# Fitting a Helical Minibinder to a HepT-like Domain

The target is a HepT-like domain-containing protein, and the site studied here poses a mixed chemical problem. Its helices present greasy side chains (Leu22, Val25, Val42, Ala47, Leu51) beside the aromatic rings of Tyr43, Tyr50 and Phe117. Close by are the positive charges of Arg114 and Arg118 and the polar groups of His53, Asn54 and Ser57. A neighboring loop adds Tyr121, Ser122, Phe123 and the negatively charged Glu124. A binder must therefore bury oily surface while answering charge and polarity at the right places.

Every structure and every binding outcome below was computed by a prediction model; none was measured.

Target sequence: MPHNIALLRADIEDELAKLEELARVFDTVREKLDLEPAEVSVYDRGAIGYLLHNFYSGCENMFRRIAAFFENDIGTDTWHADLLRRMKLNVEGYRPAVIDDELYRLLQDFRGFRHVFRNAYSFELDWERERLVALRFETTLNLVREQVAAFLDGLDELR

Starting design, a 91-residue minibinder and the first template: GIYLSDEAIELLLRLAELVVDYADNPEKYDEFVKELEEVIEKLGKLSPELYEIMMKALEKFKKTGGDHILFFAVVNVLAASKNFEEWLKNR

1. The first variant put histidine in place of Phe71 and isoleucine in place of Phe72, neighbors on the binder's helix 4. Phe71 had packed against the target's Gly46, Tyr50 and Ser122, and Phe72 against Val25, Ala47 and Leu51. The variant was far less likely to bind, by the model, so the template stayed as it was. His71 kept only Tyr50, and Ile72 held no lasting contact with the target. A likely reason is the loss of two large, nonpolar rings from a greasy surface, though the two edits cannot be separated.

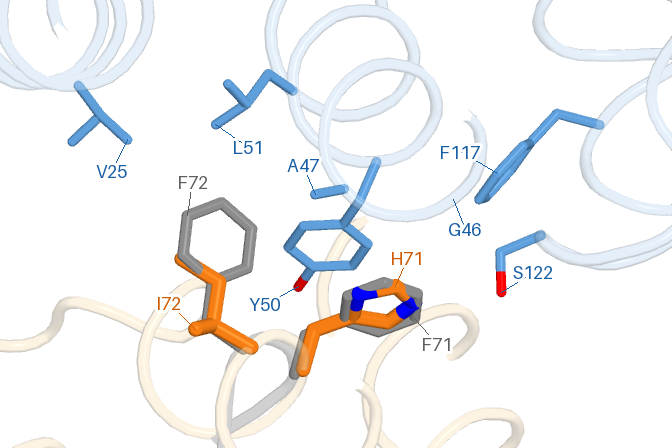
Histidine in place of Phe71 and isoleucine in place of Phe72, with the old side chains in gray, the new ones in orange, and target residues including Val25, Tyr50 and Leu51 in blue. Each close-up shows one of several predicted models, with close polar atoms joined by dashes; the text follows the consensus of the predictions, so the two can differ.

2. The next variant placed methionine at Phe71 and valine in place of Ala79, also on helix 4, where the alanine had rested on the target's Tyr43. The calculation strongly disfavored it, and the template was kept. The model found no reliable placement for the altered binder, so there are no new contacts to read. Methionine is nonpolar but has no aromatic ring, which may matter beside Tyr50; the share owed to Val79 is unknown.

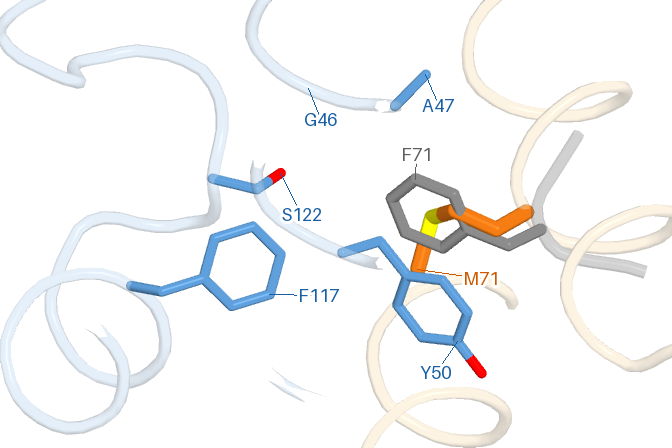
Methionine in place of Phe71, near the target's Gly46, Tyr50 and Ser122.

3. Here glutamate replaced Leu13 on helix 1, and tyrosine replaced Glu85 on helix 5. Leu13 had packed on the target's Phe123, while Glu85 had lain against Val42 and Tyr43. Predicted binding was much reduced, and the template did not change. Again the binder could not be positioned with confidence. One plausible cause is the negative charge that Glu13 would bring to an oily contact with Phe123, but Tyr85 may have contributed.

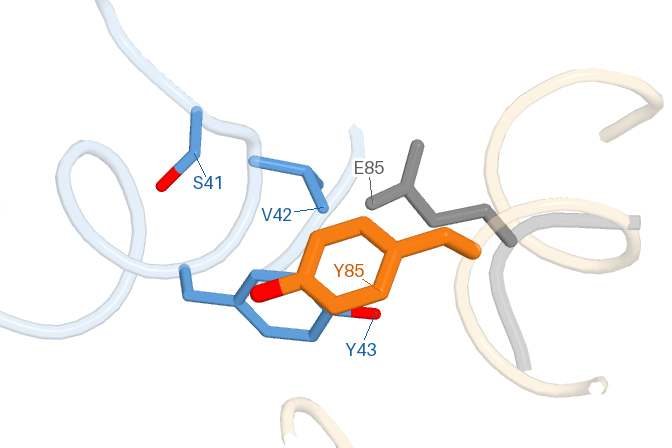
Tyrosine in place of Glu85, with the variant laid onto the earlier design's pose, near the target's Ser41, Val42 and Tyr43.

4. This variant carried tryptophan in place of Val19 on helix 1 and leucine in place of Phe72. Val19 had packed on the target's Tyr50; Phe72 still filled the patch formed by Val25, Ala47 and Leu51. Predicted affinity decreased sharply, leaving the template in place. No dependable pose emerged. Tryptophan is much bulkier than valine and may not have fitted, while leucine lacks the ring of phenylalanine; either edit, or both, could be responsible.

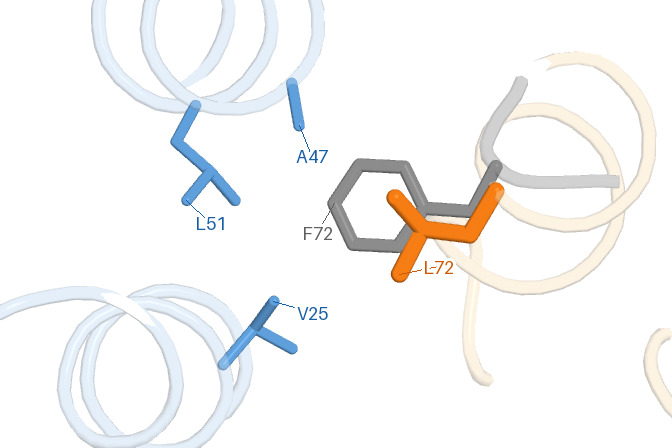
Leucine in place of Phe72, near the target's Val25, Ala47 and Leu51.

5. Two edits came together: isoleucine in place of Val20 on helix 1 and glutamate in place of Ala79. Val20 had packed on the target's Tyr50, His53, Phe117 and Arg118, and its backbone had hydrogen-bonded to Arg118. Ala79 had touched Tyr43. Predicted binding was improved, and this variant became the template. Ile20 kept all four packing partners, although the backbone bond was no longer seen. Glu79 still lay on Tyr43, and the binder's Glu85 gained a hydrogen bond to that same tyrosine. The slightly larger nonpolar side chain of Ile20 may have helped, but the pair was not split.

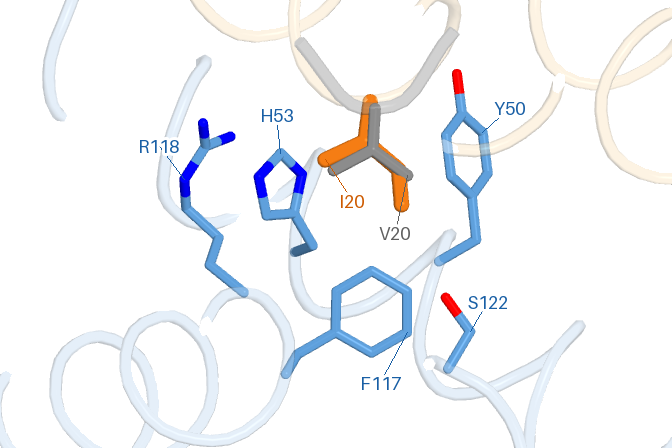
Isoleucine in place of Val20, near the target's Tyr50, His53, Phe117 and Arg118.

6. Three helix 4 edits followed: arginine in place of Val75, methionine in place of Leu78, and isoleucine in place of Glu79. Val75 and Leu78 had both packed on the target's Tyr43 and Phe123, with the backbone of Leu78 also hydrogen-bonded to Tyr43. Glu79 had rested on Tyr43. By the model, the variant was far less likely to bind, and it was set aside. Arg75 made only slight contact with Val42, Gly46 and Phe123; Met78 kept Phe123 but lost Tyr43; Ile79 stayed on Tyr43. Elsewhere, Phe72 lost Leu51 and Glu85 lost its hydrogen bond. A charged arginine in a largely nonpolar contact is a reasonable suspect.

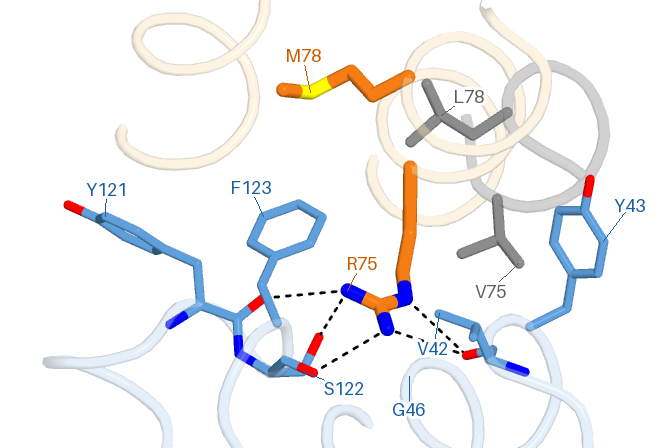
Arginine in place of Val75 and methionine in place of Leu78, near the target's Val42, Tyr43 and Phe123.

7. In this variant leucine replaced Ile20 and valine replaced Phe84 on helix 5. Ile20 had packed on Tyr50, His53, Phe117 and Arg118 of the target, and Phe84 on Tyr43 and Phe123. The calculation disfavored the pair by a wide margin, so the template held. Leu20 lost Arg118, Val84 lost Phe123, and the hydrogen bond from Glu85 to Tyr43 disappeared. Valine is smaller than phenylalanine and has no ring, which would fit the lost contact, yet the change at position 20 may also have counted.

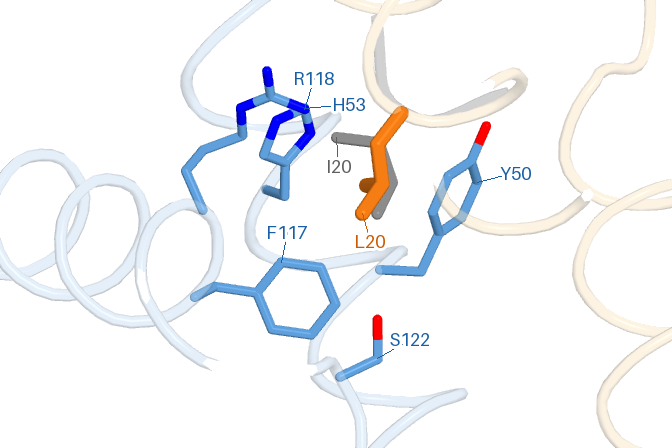
Leucine in place of Ile20, near the target's Tyr50, His53, Phe117 and Arg118.

8. Tyrosine was placed at both His68 on helix 4 and Leu88 on helix 5, with arginine in place of Glu79. His68 had packed on the target's Val25 and Tyr50, Leu88 on Phe123 and Glu124, and Glu79 on Tyr43. Predicted affinity decreased, though less severely than in the preceding variant, and the template was retained. Yet contacts were added: Tyr68 hydrogen-bonded to Glu21, Arg79 formed a salt bridge with Asp44, and Tyr88 hydrogen-bonded to the backbone of Phe123 and Glu124. Phe84 did lose Phe123, but the contacts as a whole do not explain the result.

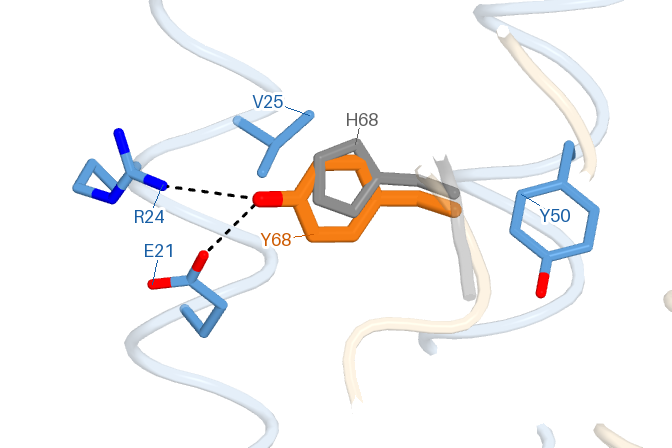
Tyrosine in place of His68, near the target's Glu21, Arg24, Val25 and Tyr50.

9. This variant combined asparagine in place of Ala23, tryptophan in place of Asp24, and valine in place of Phe71. On helix 1, Ala23 had made only light contact with the target, while Asp24 had hydrogen-bonded to His53 and Ser57 and formed salt bridges with Arg114 and Arg118. Phe71 had packed on Gly46 and Tyr50. Predicted binding was greatly reduced, and the variant was not carried forward. Asn23 gained a hydrogen bond to Ser57, and Trp24 packed on Lys18, Leu19, Leu22, Asn54 and Gly58, but Val71 kept only Tyr50. The likeliest cost is the lost negative charge opposite two arginines, with Val71 as a possible partner in the decline.

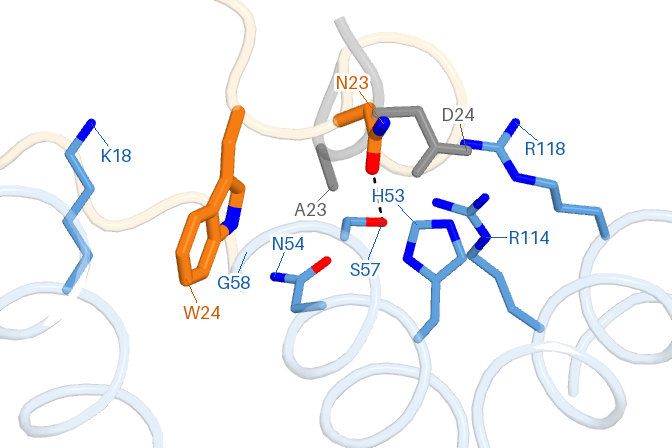
Tryptophan in place of Asp24 and asparagine in place of Ala23, with the old binder laid onto the new pose, near the target's Lys18, Ser57, Arg114 and Arg118.

10. Isoleucine now replaced Val19, and serine replaced Asp67 on helix 4. Val19 had packed on the target's Tyr50, and Asp67 had hydrogen-bonded to Tyr50 and Asn54. The calculation favored this variant, which became the new template. Ile19 still packed on Tyr50, and Ser67 kept both hydrogen bonds. The binder's Ala23 also came to rest on Tyr50, and its Pro26 on Asn61. Serine evidently could supply the polar contacts without a charge, while Ile19 offered a little more nonpolar surface; which mattered more is unresolved.

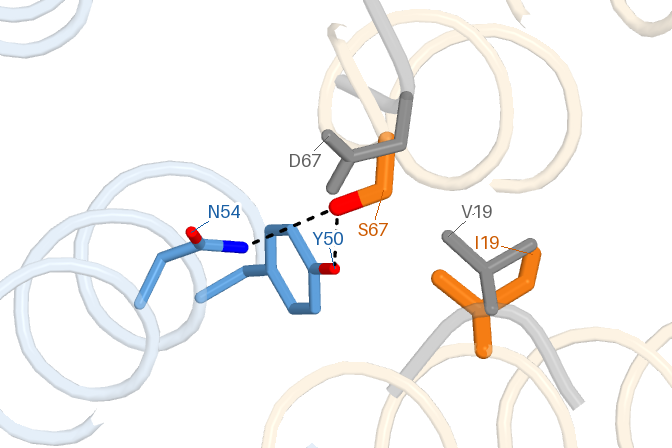
Serine in place of Asp67 and isoleucine in place of Val19, near the target's Tyr50 and Asn54.

11. Histidine returned at Phe71, this time with tyrosine in place of Phe72. In the template, Phe71 packed on the target's Gly46 and Tyr50, and Phe72 on Val25, Ala47 and Leu51. The variant was much less likely to bind, by the model, and the template remained. His71 kept Tyr50 alone, and Tyr72 only grazed Ala47. Hydrogen bonds from Ser67 to Asn54 and from Glu85 to Tyr43 were lost, as was Pro26's contact with Asn61. Added polarity at two greasy positions is a plausible reason.

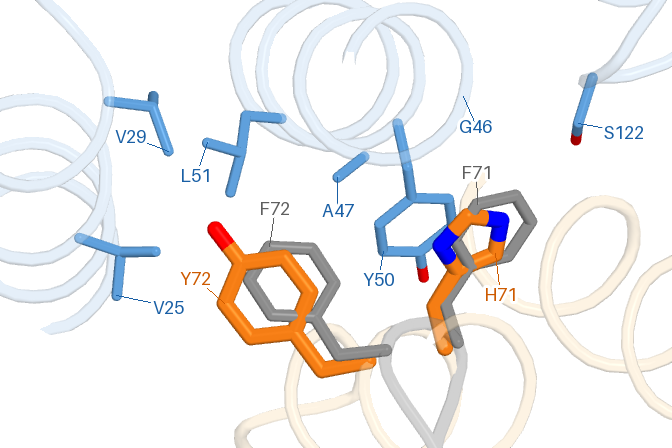
Histidine in place of Phe71 and tyrosine in place of Phe72, near the target's Val25, Ala47, Tyr50 and Leu51.

12. Phenylalanine replaced Leu36 on helix 2, tyrosine replaced Gly66 in the loop before helix 4, and aspartate replaced Asn76 on helix 4. None of the three old residues had a lasting contact with the target. Predicted affinity increased, and the variant became the template. Tyr66 now packed on the target's Lys18 and Glu21, whereas Phe36 and Asp76 still made no steady contact. Glu85 added Val42, though Ser67 lost its bond to Asn54. New surface from Tyr66 is the most visible candidate for the gain, but the other two edits were not ruled out.

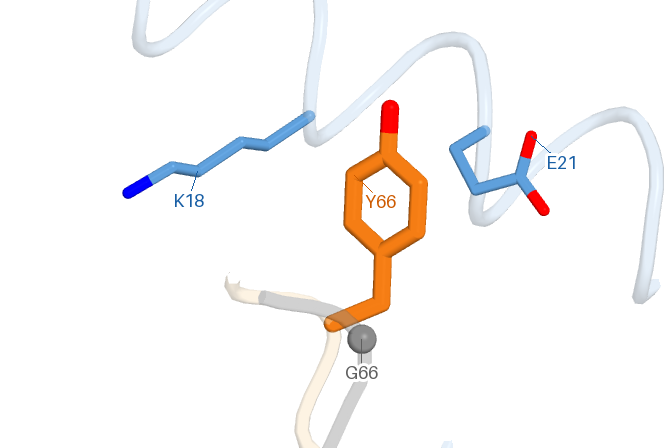
Tyrosine in place of Gly66, near the target's Lys18 and Glu21.

13. Histidine then took the place of Tyr66, together with tyrosine at Phe72. Tyr66 had packed on the target's Lys18 and Glu21, and Phe72 on Val25, Ala47 and Leu51. Predicted binding was reduced, plainly but not drastically, and the template was kept. His66 retained only Glu21. Tyr72 held all three of its partners and added a hydrogen bond to the backbone of Ala47, while Ile20 lost Arg118. The smaller reach of histidine may account for part of the decline; the extra hydrogen bond did not offset it.

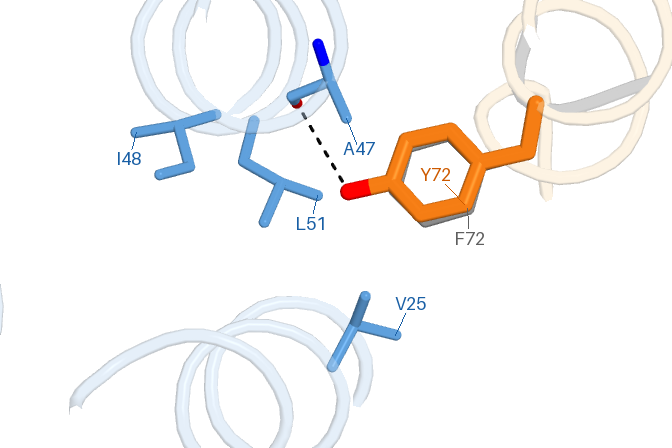
Tyrosine in place of Phe72, near the target's Val25, Ala47, Ile48 and Leu51.

14. This variant brought tyrosine in place of Leu13, aspartate in place of Ser67, and isoleucine in place of Phe71. Leu13 had packed on the target's Phe123, Ser67 had hydrogen-bonded to Tyr50, and Phe71 had packed on Tyr50 and Phe117. It was heavily disfavored by the calculation, and the template stood. The model could not place the binder with confidence. Since Asp67 had served in earlier templates, suspicion falls more on the other two edits, including the loss of an aromatic ring at position 71.

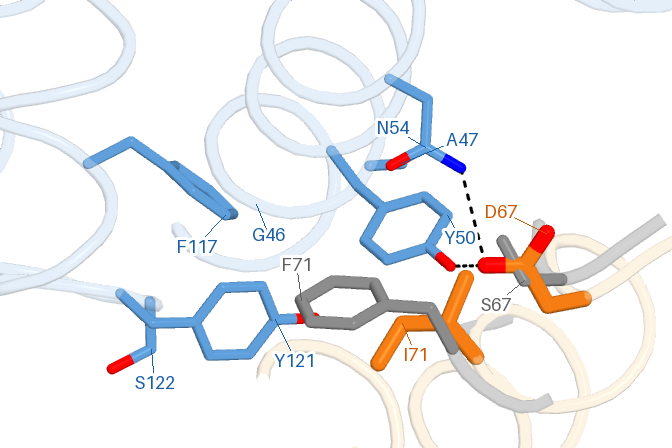
Isoleucine in place of Phe71 and aspartate in place of Ser67, near the target's Tyr50, Asn54 and Phe117.

15. Asparagine replaced Leu13, and glutamine replaced Phe84. The leucine had packed on the target's Phe123, and the phenylalanine on both Tyr43 and Phe123. Predicted affinity fell steeply, and the template was unchanged. Asn13 hydrogen-bonded to Tyr121 instead, while Gln84 found no steady partner. Leu78 also lost Phe123, and Glu85 lost Val42 and Tyr43. Two polar side chains in place of nonpolar ones probably weakened the packing around Phe123.

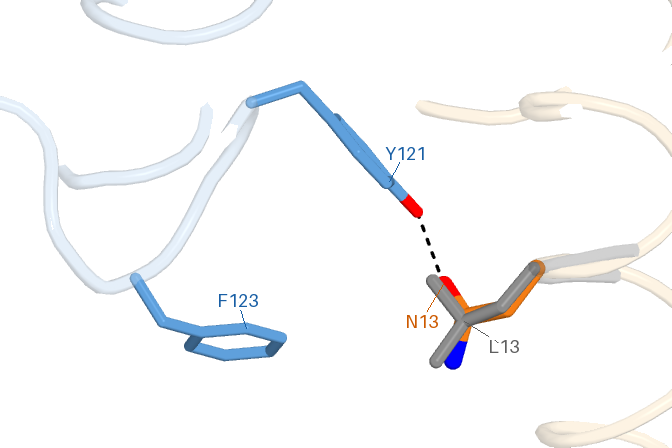
Asparagine in place of Leu13, near the target's Tyr121 and Phe123.

The best design overall was therefore the variant of paragraph 12, which joined the edits at positions 36, 66 and 76 to those accepted earlier at 19, 20, 67 and 79. The model rated it far more likely to bind than the starting design, with a confidently predicted interface.

Final design: GIYLSDEAIELLLRLAELIIDYADNPEKYDEFVKEFEEVIEKLGKLSPELYEIMMKALEKFKKTGYSHILFFAVVDVLEASKNFEEWLKNR

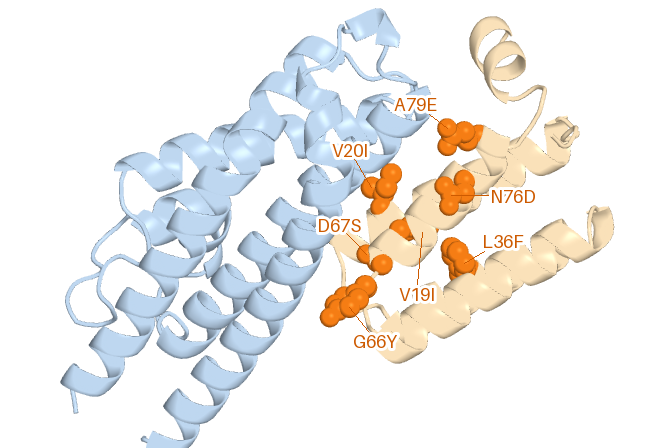
The whole final complex, with the target in pale blue, the binder in pale orange, and the side chains that differ from the start shown as orange spheres.

What does this target want from a binder? The predictions favor large aromatic side chains at the center of helix 4. Phe71 meets Tyr50 and Phe117, and Phe72 fills the patch of Val25, Ala47 and Leu51. Every replacement tried at either position came in a variant that did worse, though always alongside other edits.

Around Phe123 and Tyr43, they favor nonpolar residues: Leu13, Val75, Leu78 and Phe84. Polar or charged substitutes at 13, 75 and 84 are best avoided, and even nonpolar valine at 84 appeared in a failing pair. On helix 1, isoleucine at 19 and 20 suits the surface around Tyr50, while tryptophan at 19 and leucine at 20 accompanied large losses.

Charge belongs at the edge of the site. Asp24 faces Arg114 and Arg118, and Asp21, which was never varied, also pairs with Arg118. Near Tyr43, Glu79 and Glu85 are the favored choices. Position 67 needs a small polar side chain that can hydrogen-bond to Tyr50, and position 66 gains from a tyrosine against Lys18 and Glu21.

Two cautions remain. Extra contacts do not guarantee better predicted binding, as the variant with tyrosines at 68 and 88 showed. And because every variant carried at least two edits, these position-by-position preferences are inferences, still to be tested one edit at a time.